# Fitting an antibody to a helical surface of a nucleotidyltransferase domain

A protein surface that mixes hydrophobic side chains with charged ones poses a double problem: a binder must shield the former from water without burying the latter unpaired. The target here, a nucleotidyltransferase domain-containing protein from Bacillota, presents such a site, with leucines and aromatic rings set among arginines and glutamates on helices, strands and a connecting loop.

Target sequence: MNEKTALLDALRDGIVRLCAPCRIYVFNQKSSPSGEVTAVKLCVIVPGGDPRETESRLYVQLESDLPFDLLVYTQEEWDRLLQTRLSFARHIRETGRLLYAAD

Starting antibody Fv: VH: QVQLVQSGAEVKKPGSSVKVSCKASGYDYTYDLAHWVRQAPGQGLEWMGVIDIYNGETDYNQRFKGRVTITADESTSTAYMELSSLRSEDTAVYYCARNYDPYKRLAYWGQGTLVTVSS VL: DIVMTQTPLSLSVTPGQPASISCRSSRSVDESLGYSVLHWYLQKPGQSPQLLIYKISNRHIGVPDRFSGSGSGTDFTLKISRVEAEDVGVYYCSQIYGPRVTFGQGTKLEIK

All structures and outcomes below are computed, so each change in binding is a prediction rather than a measurement. Numbering runs sequentially along each chain. Antibody residues carry the prefix VH or VL, and residues without one belong to the target.

## VH Y31N and VL L33F

The candidate carrying VH Y31N and VL L33F scores level with the start and is not kept. VH Tyr31 hydrogen-bonds to the Leu86 backbone and lies against Ser87, Phe88 and His91, whereas the smaller asparagine holds only His91. New packing, of VL Phe33 against Arg80 and VH Tyr100 against Phe88 and His91, may offset the lost ring.

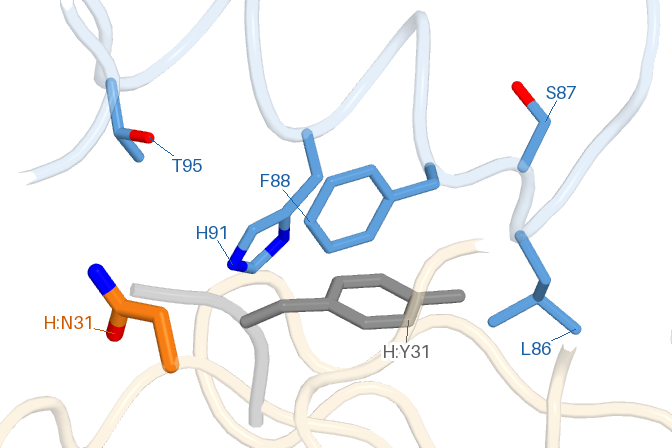
VH Y31N beside Leu86, Phe88 and His91, with the old side chain gray, the new one orange and target residues blue. Each close-up shows one of several predicted models, with close polar atoms joined by dashes; the discussion ignores those that don't recur across predictions.

## VH T30V/Y54T/D59N

VH T30V/Y54T/D59N scores far below the start and yields no reliable pose, so only the old contacts can guide interpretation. VH Thr30 hydrogen-bonds to the Phe27 backbone, and VH Asp59 forms a salt bridge with Arg85. Valine lacks the hydroxyl and asparagine the charge, but neither loss is tested alone.

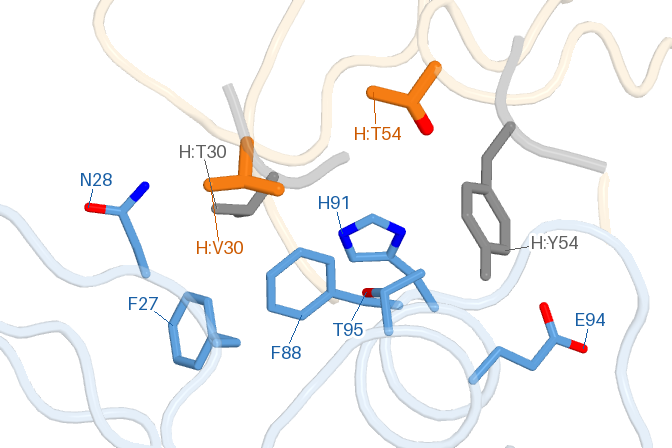
VH T30V/Y54T near Phe27, His91, Glu94 and Thr95.

## VL Y35F/P99D

The calculation strongly disfavors VL Y35F/P99D and cannot place the antibody with confidence. In the starting design, VL Tyr35 rests against Arg80 and VL Pro99 against Leu86. A carboxylate beside that leucine is plausibly costly, although the loss of proline's rigidity or tyrosine's hydroxyl may also matter.

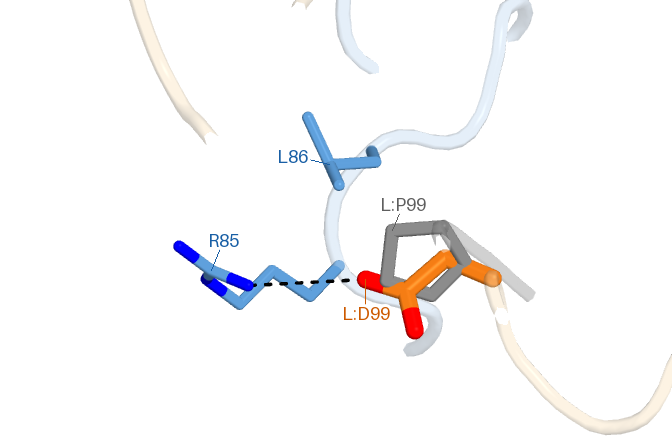
VL P99D beside Arg85 and Leu86.

## VH E57D/A107I and VL G34Q

With VH E57D/A107I and VL G34Q, the candidate scores above the start and becomes the best design so far. Where glycine only grazes Leu81, VL Gln34 packs against Leu81 and Tyr73 and hydrogen-bonds to the latter. The shorter VH Asp57 keeps Leu86 but gives up a salt bridge to Arg85, VH Thr30 loses its bond to Phe27, and VH Ile107 makes no stable contact. The glutamine's reach is the likeliest source of the gain, though it is not isolated.

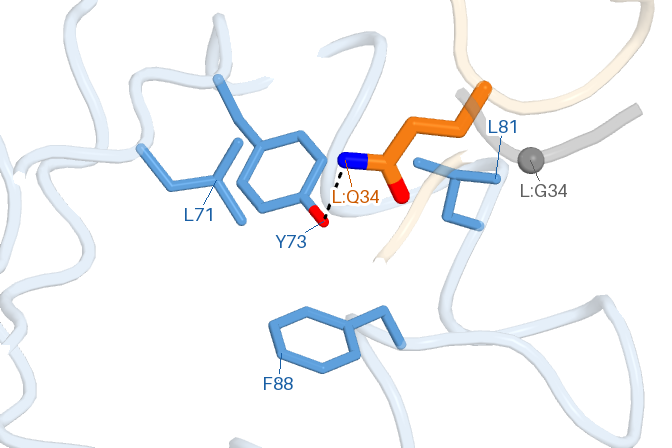
VL G34Q among Leu71, Tyr73, Leu81 and Phe88.

## VH I53L/Y54N

VH I53L/Y54N is favored over the best design so far, and both edits are carried forward. Neither original residue contacts the target steadily. Afterwards VH Asn54 merely brushes Thr95, while the salt bridge between VH Asp59 and Arg85 disappears. These contacts do not explain the improvement.

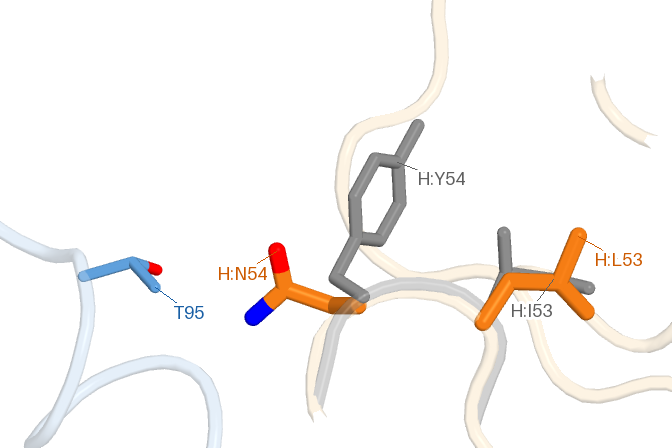
VH I53L/Y54N near Thr95.

## VH Y100F and VL E31D/L33M/S36N

Combining VH Y100F with VL E31D/L33M/S36N gives a candidate that scores above the best design so far and replaces it. VL Met33 packs against Glu77, where leucine has no steady partner, perhaps because an unbranched chain follows the helix surface more easily. VL Asp31 loses the glutamate's salt bridge to Arg52, VH Phe100 still only skims Phe88, and VL Asn36 makes no lasting contact. The gain belongs to the set as a whole.

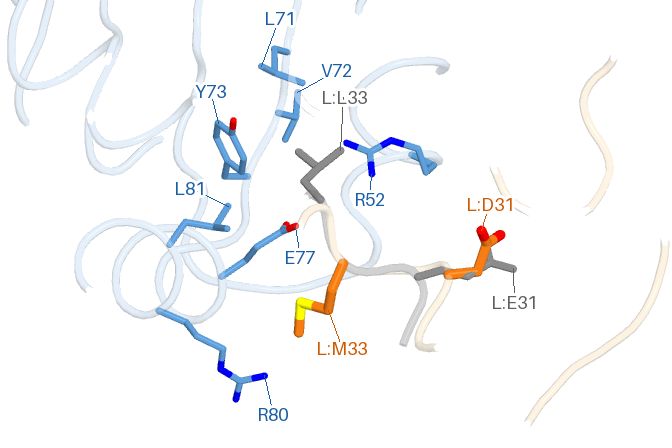
VL E31D/L33M with Arg52, Tyr73, Glu77 and Arg80.

## VH D28E/L33I/D57Y

VH D28E/L33I/D57Y falls far below the best design so far, with no dependable model of the complex. VH Leu33 and VH Asp57 both lie against Leu86, while VH Asp28 has only slight contact with Lys30. Altered branching and a bulky ring could crowd the fit around Leu86.

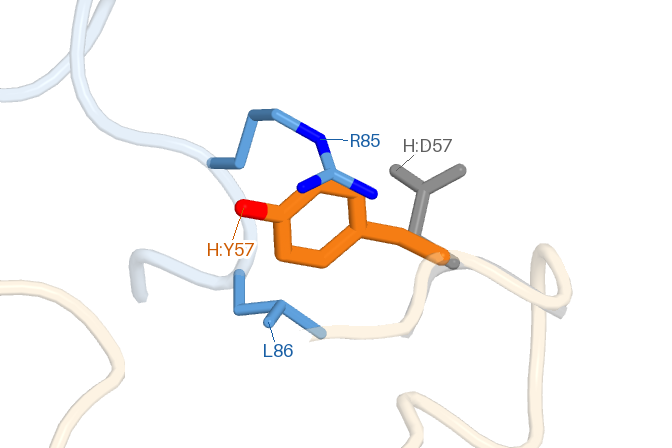
VH D57Y, laid onto the earlier design's pose, beside Arg85 and Leu86.

## VH T30V/I51L/D52T and VL G98S

The candidate with VH T30V/I51L/D52T and VL G98S is heavily disfavored, and its pose is uncertain. Valine cannot reproduce the side-chain hydrogen bond from VH Thr30 to His91, and the other replaced residues lightly touch Leu86 or Thr84. VH T30V has now appeared in two large losses, which casts suspicion on it without isolating its effect.

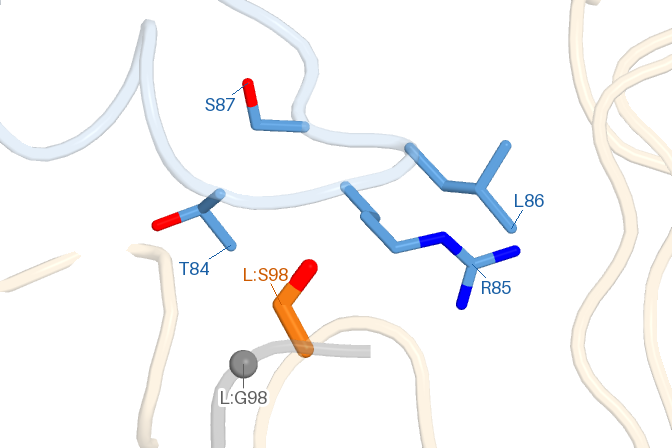
VL G98S beside the target loop from Thr84 to Ser87.

## VH Y31E/T58F/P102L

VH Y31E/T58F/P102L scores far below the best design so far, and no trustworthy pose emerges. VH Tyr31 and VH Pro102 both cover Phe88, with the proline also meeting Leu71. Exchanging the aromatic ring for a charge while reshaping CDR-H3 probably disrupts this hydrophobic patch. VH Thr58 bonds to Arg85 through its backbone, which phenylalanine could in principle also do.

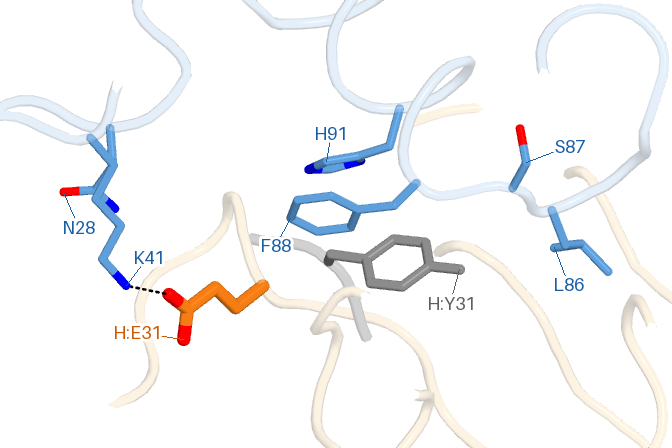
VH Y31E near Leu86, Ser87, Phe88 and His91.

## VH L53I/N54Y and VL M33P/Q34G

The calculation disfavors VH L53I/N54Y with VL M33P/Q34G. Returning VL Gln34 to glycine removes its hydrogen bonds to Tyr73 and Glu77 and its packing against Tyr73 and Leu81, and VL Pro33 only grazes the helix. VH Tyr54 gains packing against Thr95. A weaker hold by CDR-L1 would explain the decline, but the previously favored VH pair is reversed as well.

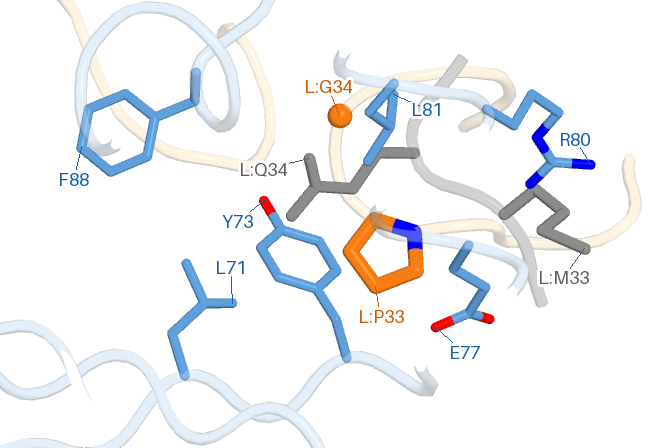
VL M33P/Q34G with Tyr73, Glu77, Arg80 and Leu81.

## VH K104Y and VL Y35D/K55E/P99E

VH K104Y with VL Y35D/K55E/P99E is disfavored by a wide margin. VL Asp35 bonds to Thr84 but loses the tyrosine's hydrogen bond and packing with Arg80, and VL Glu99 sets a charge against Leu86. VH Tyr104 bonds to the backbone of Phe88 in place of Leu86, and VH Asn55 loses its bond to Glu94. Although VL K55E removes a like charge near Arg52, the cost of desolvating carboxylates beside Leu81 and Leu86 may outweigh that relief.

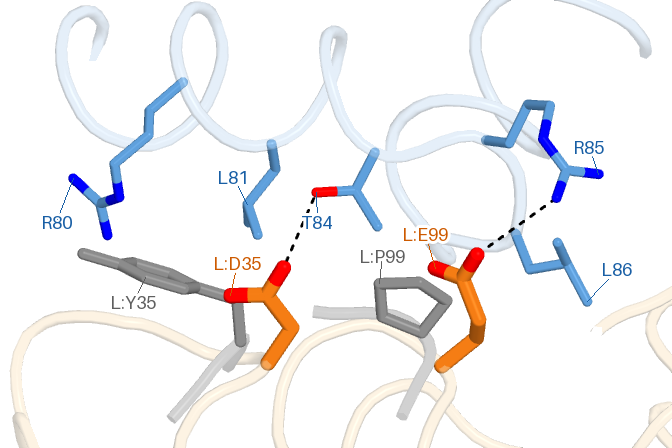
VL Y35D/P99E beside Arg80, Leu81, Thr84 and Leu86.

## VH N54H/P102T and VL M33S/G98F

Together, VH N54H/P102T and VL M33S/G98F score far below the best design so far. VL Phe98 spreads over Thr84, Leu86 and Ser87, VH His54 meets Thr95, and VH Asp28 pairs with Lys30. However, VH Thr102 loses Phe88, VL Ser33 loses Glu77, and the unedited VL Gln34 and VH Lys104 release Tyr73 and Leu86, respectively. The new contacts appear to come at the expense of more valuable ones.

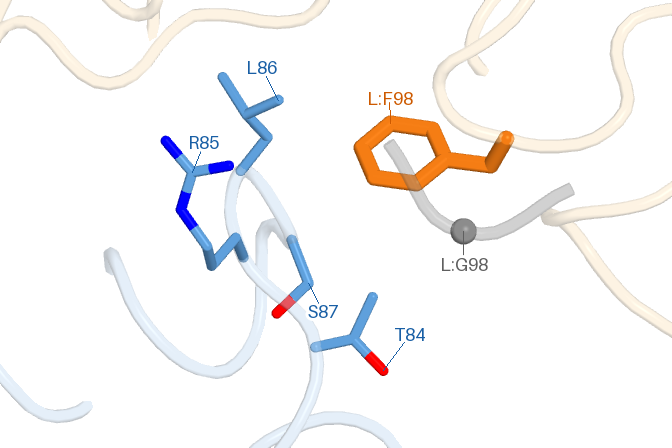
VL G98F with Thr84, Arg85, Leu86 and Ser87.

## VL S32N/G98N

VL S32N/G98N leaves the score essentially unchanged and is not adopted. VL Asn32 remains peripheral, close to Glu77, while VL Asn98 turns glycine's glancing contact with Thr84 into packing. There seems to be room here for a modest polar side chain, but no evident reward.

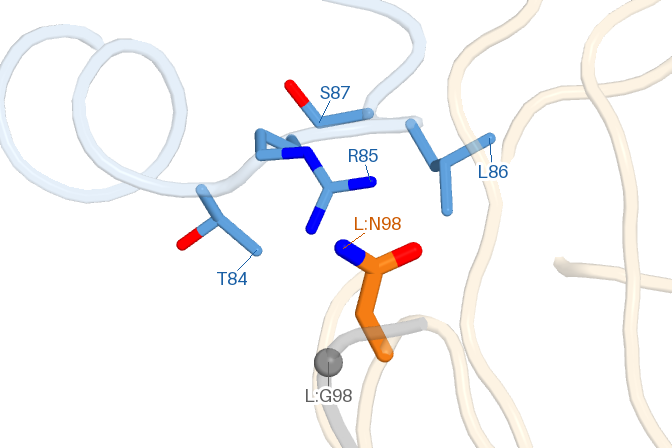
VL G98N next to the target loop from Thr84 to Ser87.

## VH D28N/L33G and VL Y35S

The calculation places VH D28N/L33G with VL Y35S far below the best design so far, without settling on a pose. Glycine removes the VH Leu33 side chain that meets Leu86, and serine removes the VL Tyr35 ring that spans Arg80 and Leu81. These truncations probably matter more than neutralizing VH Asp28, whose contact with Lys30 is marginal.

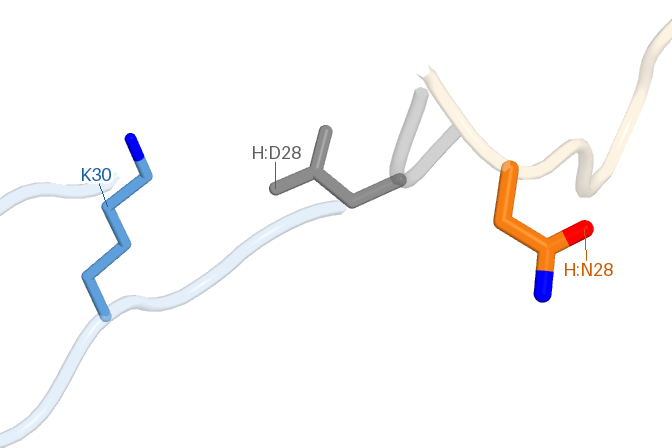
VH D28N, laid onto the earlier design's pose, near Lys30.

## VH N54S/D101R and VL M33P

VH N54S/D101R with VL M33P is strongly disfavored, and its binding geometry is unresolved. VH Asn54 and VH Asp101 scarcely reach Thr95 and Phe88, so their contacts explain little. A bulky charge reversal could distort CDR-H3, and proline may forfeit the packing of VL Met33 against Glu77.

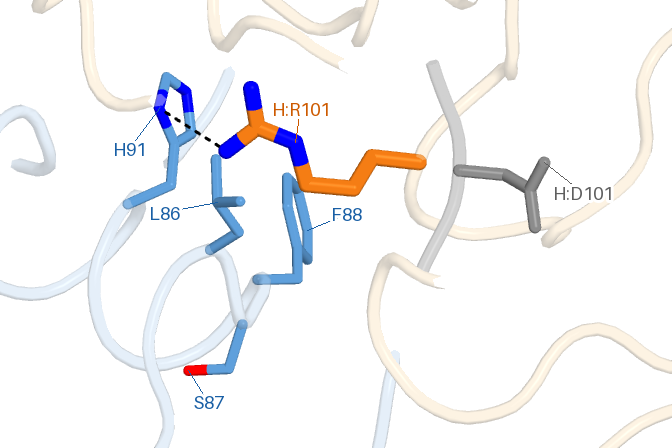
VH D101R near Leu86, Ser87, Phe88 and His91.

## VH L33H/T58W

VH L33H/T58W scores below the best design so far. VH His33 still meets Leu86, VH Trp58 keeps the backbone hydrogen bond to Arg85, and VH Asp59 regains its salt bridge to that arginine. The contacts therefore do not account for the loss, though polar histidine may suit Leu86 less well than leucine does.

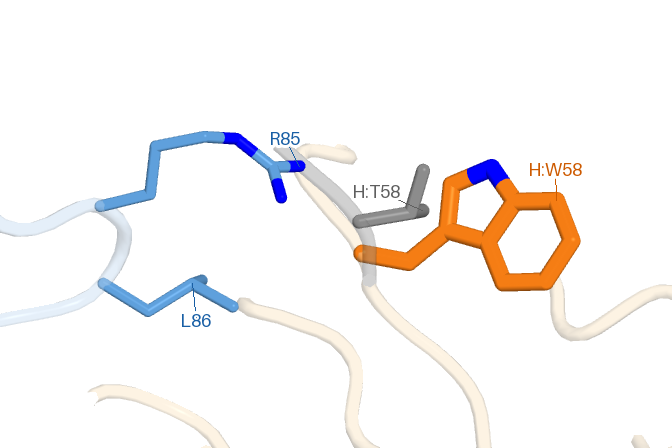
VH T58W beside Arg85 and Leu86.

## VH T30R/N54M/P102G

With VH T30R/N54M/P102G, the candidate scores far below the best design so far and has no credible pose. Arginine is probably too long to mimic the bond from VH Thr30 to His91. Glycine removes the VH Pro102 ring from Leu71 and Phe88 and may loosen its loop, while the effect of VH Met54 is unknown.

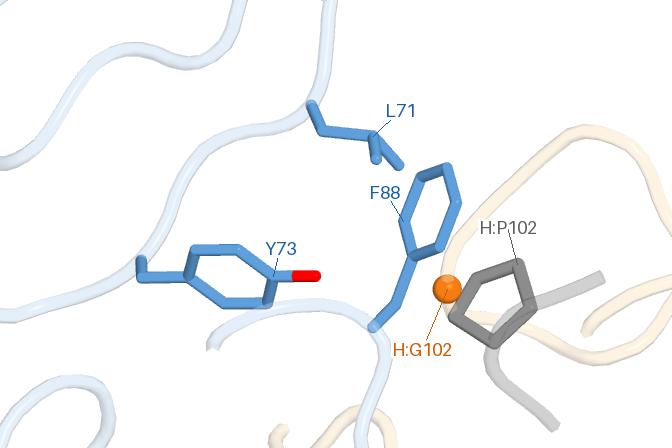
VH P102G beside Leu71, Tyr73 and Phe88.

## The accumulated edits and their lessons

The best design overall carries VH I53L/Y54N/E57D/Y100F/A107I and VL E31D/L33M/G34Q/S36N. It scores far above the start, and its interface is predicted with moderate confidence.

Final sequence: VH: QVQLVQSGAEVKKPGSSVKVSCKASGYDYTYDLAHWVRQAPGQGLEWMGVIDLNNGDTDYNQRFKGRVTITADESTSTAYMELSSLRSEDTAVYYCARNFDPYKRLIYWGQGTLVTVSS VL: DIVMTQTPLSLSVTPGQPASISCRSSRSVDDSMQYNVLHWYLQKPGQSPQLLIYKISNRHIGVPDRFSGSGSGTDFTLKISRVEAEDVGVYYCSQIYGPRVTFGQGTKLEIK

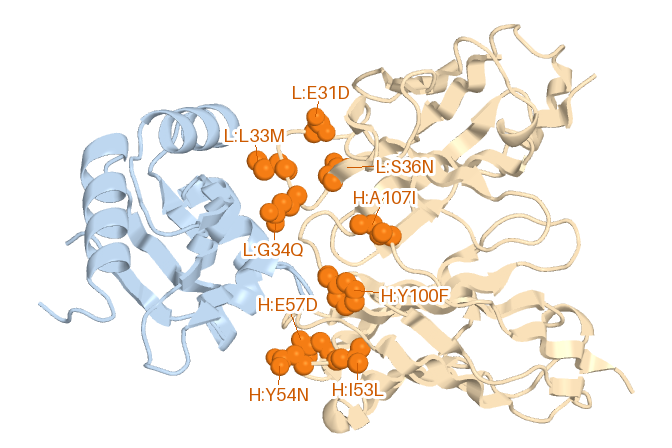
The final complex, with the target pale blue, the antibody pale orange and side chains that differ from the start as orange spheres.

The predictions favor close, largely uncharged packing around Leu86 and Phe88: an aromatic ring at VH Tyr31, an aliphatic chain at VH Leu33, and compact, rigid rings at VH Pro102 and VL Pro99. Hydrogen bonds border this core, from VH Thr30 to His91, VH Asn55 to Glu94, VH Lys104 to the Leu86 backbone, and the VH Thr58 backbone to Arg85. Across Tyr73 and the helix from Glu77 to Leu81, the preference is for long neutral side chains, with VL Met33 supplying packing and VL Gln34 and VL Tyr35 supplying both packing and hydrogen bonds.

Salt bridges appear more dispensable, since every favored candidate gives one up. Because the edits come in groups, each positional preference remains an inference. On that footing, the predictions favor extending CDR-L1's reach while avoiding new charges against the hydrophobic patches, truncation of the side chains that cover them, and replacement of the interface prolines or VH Thr30.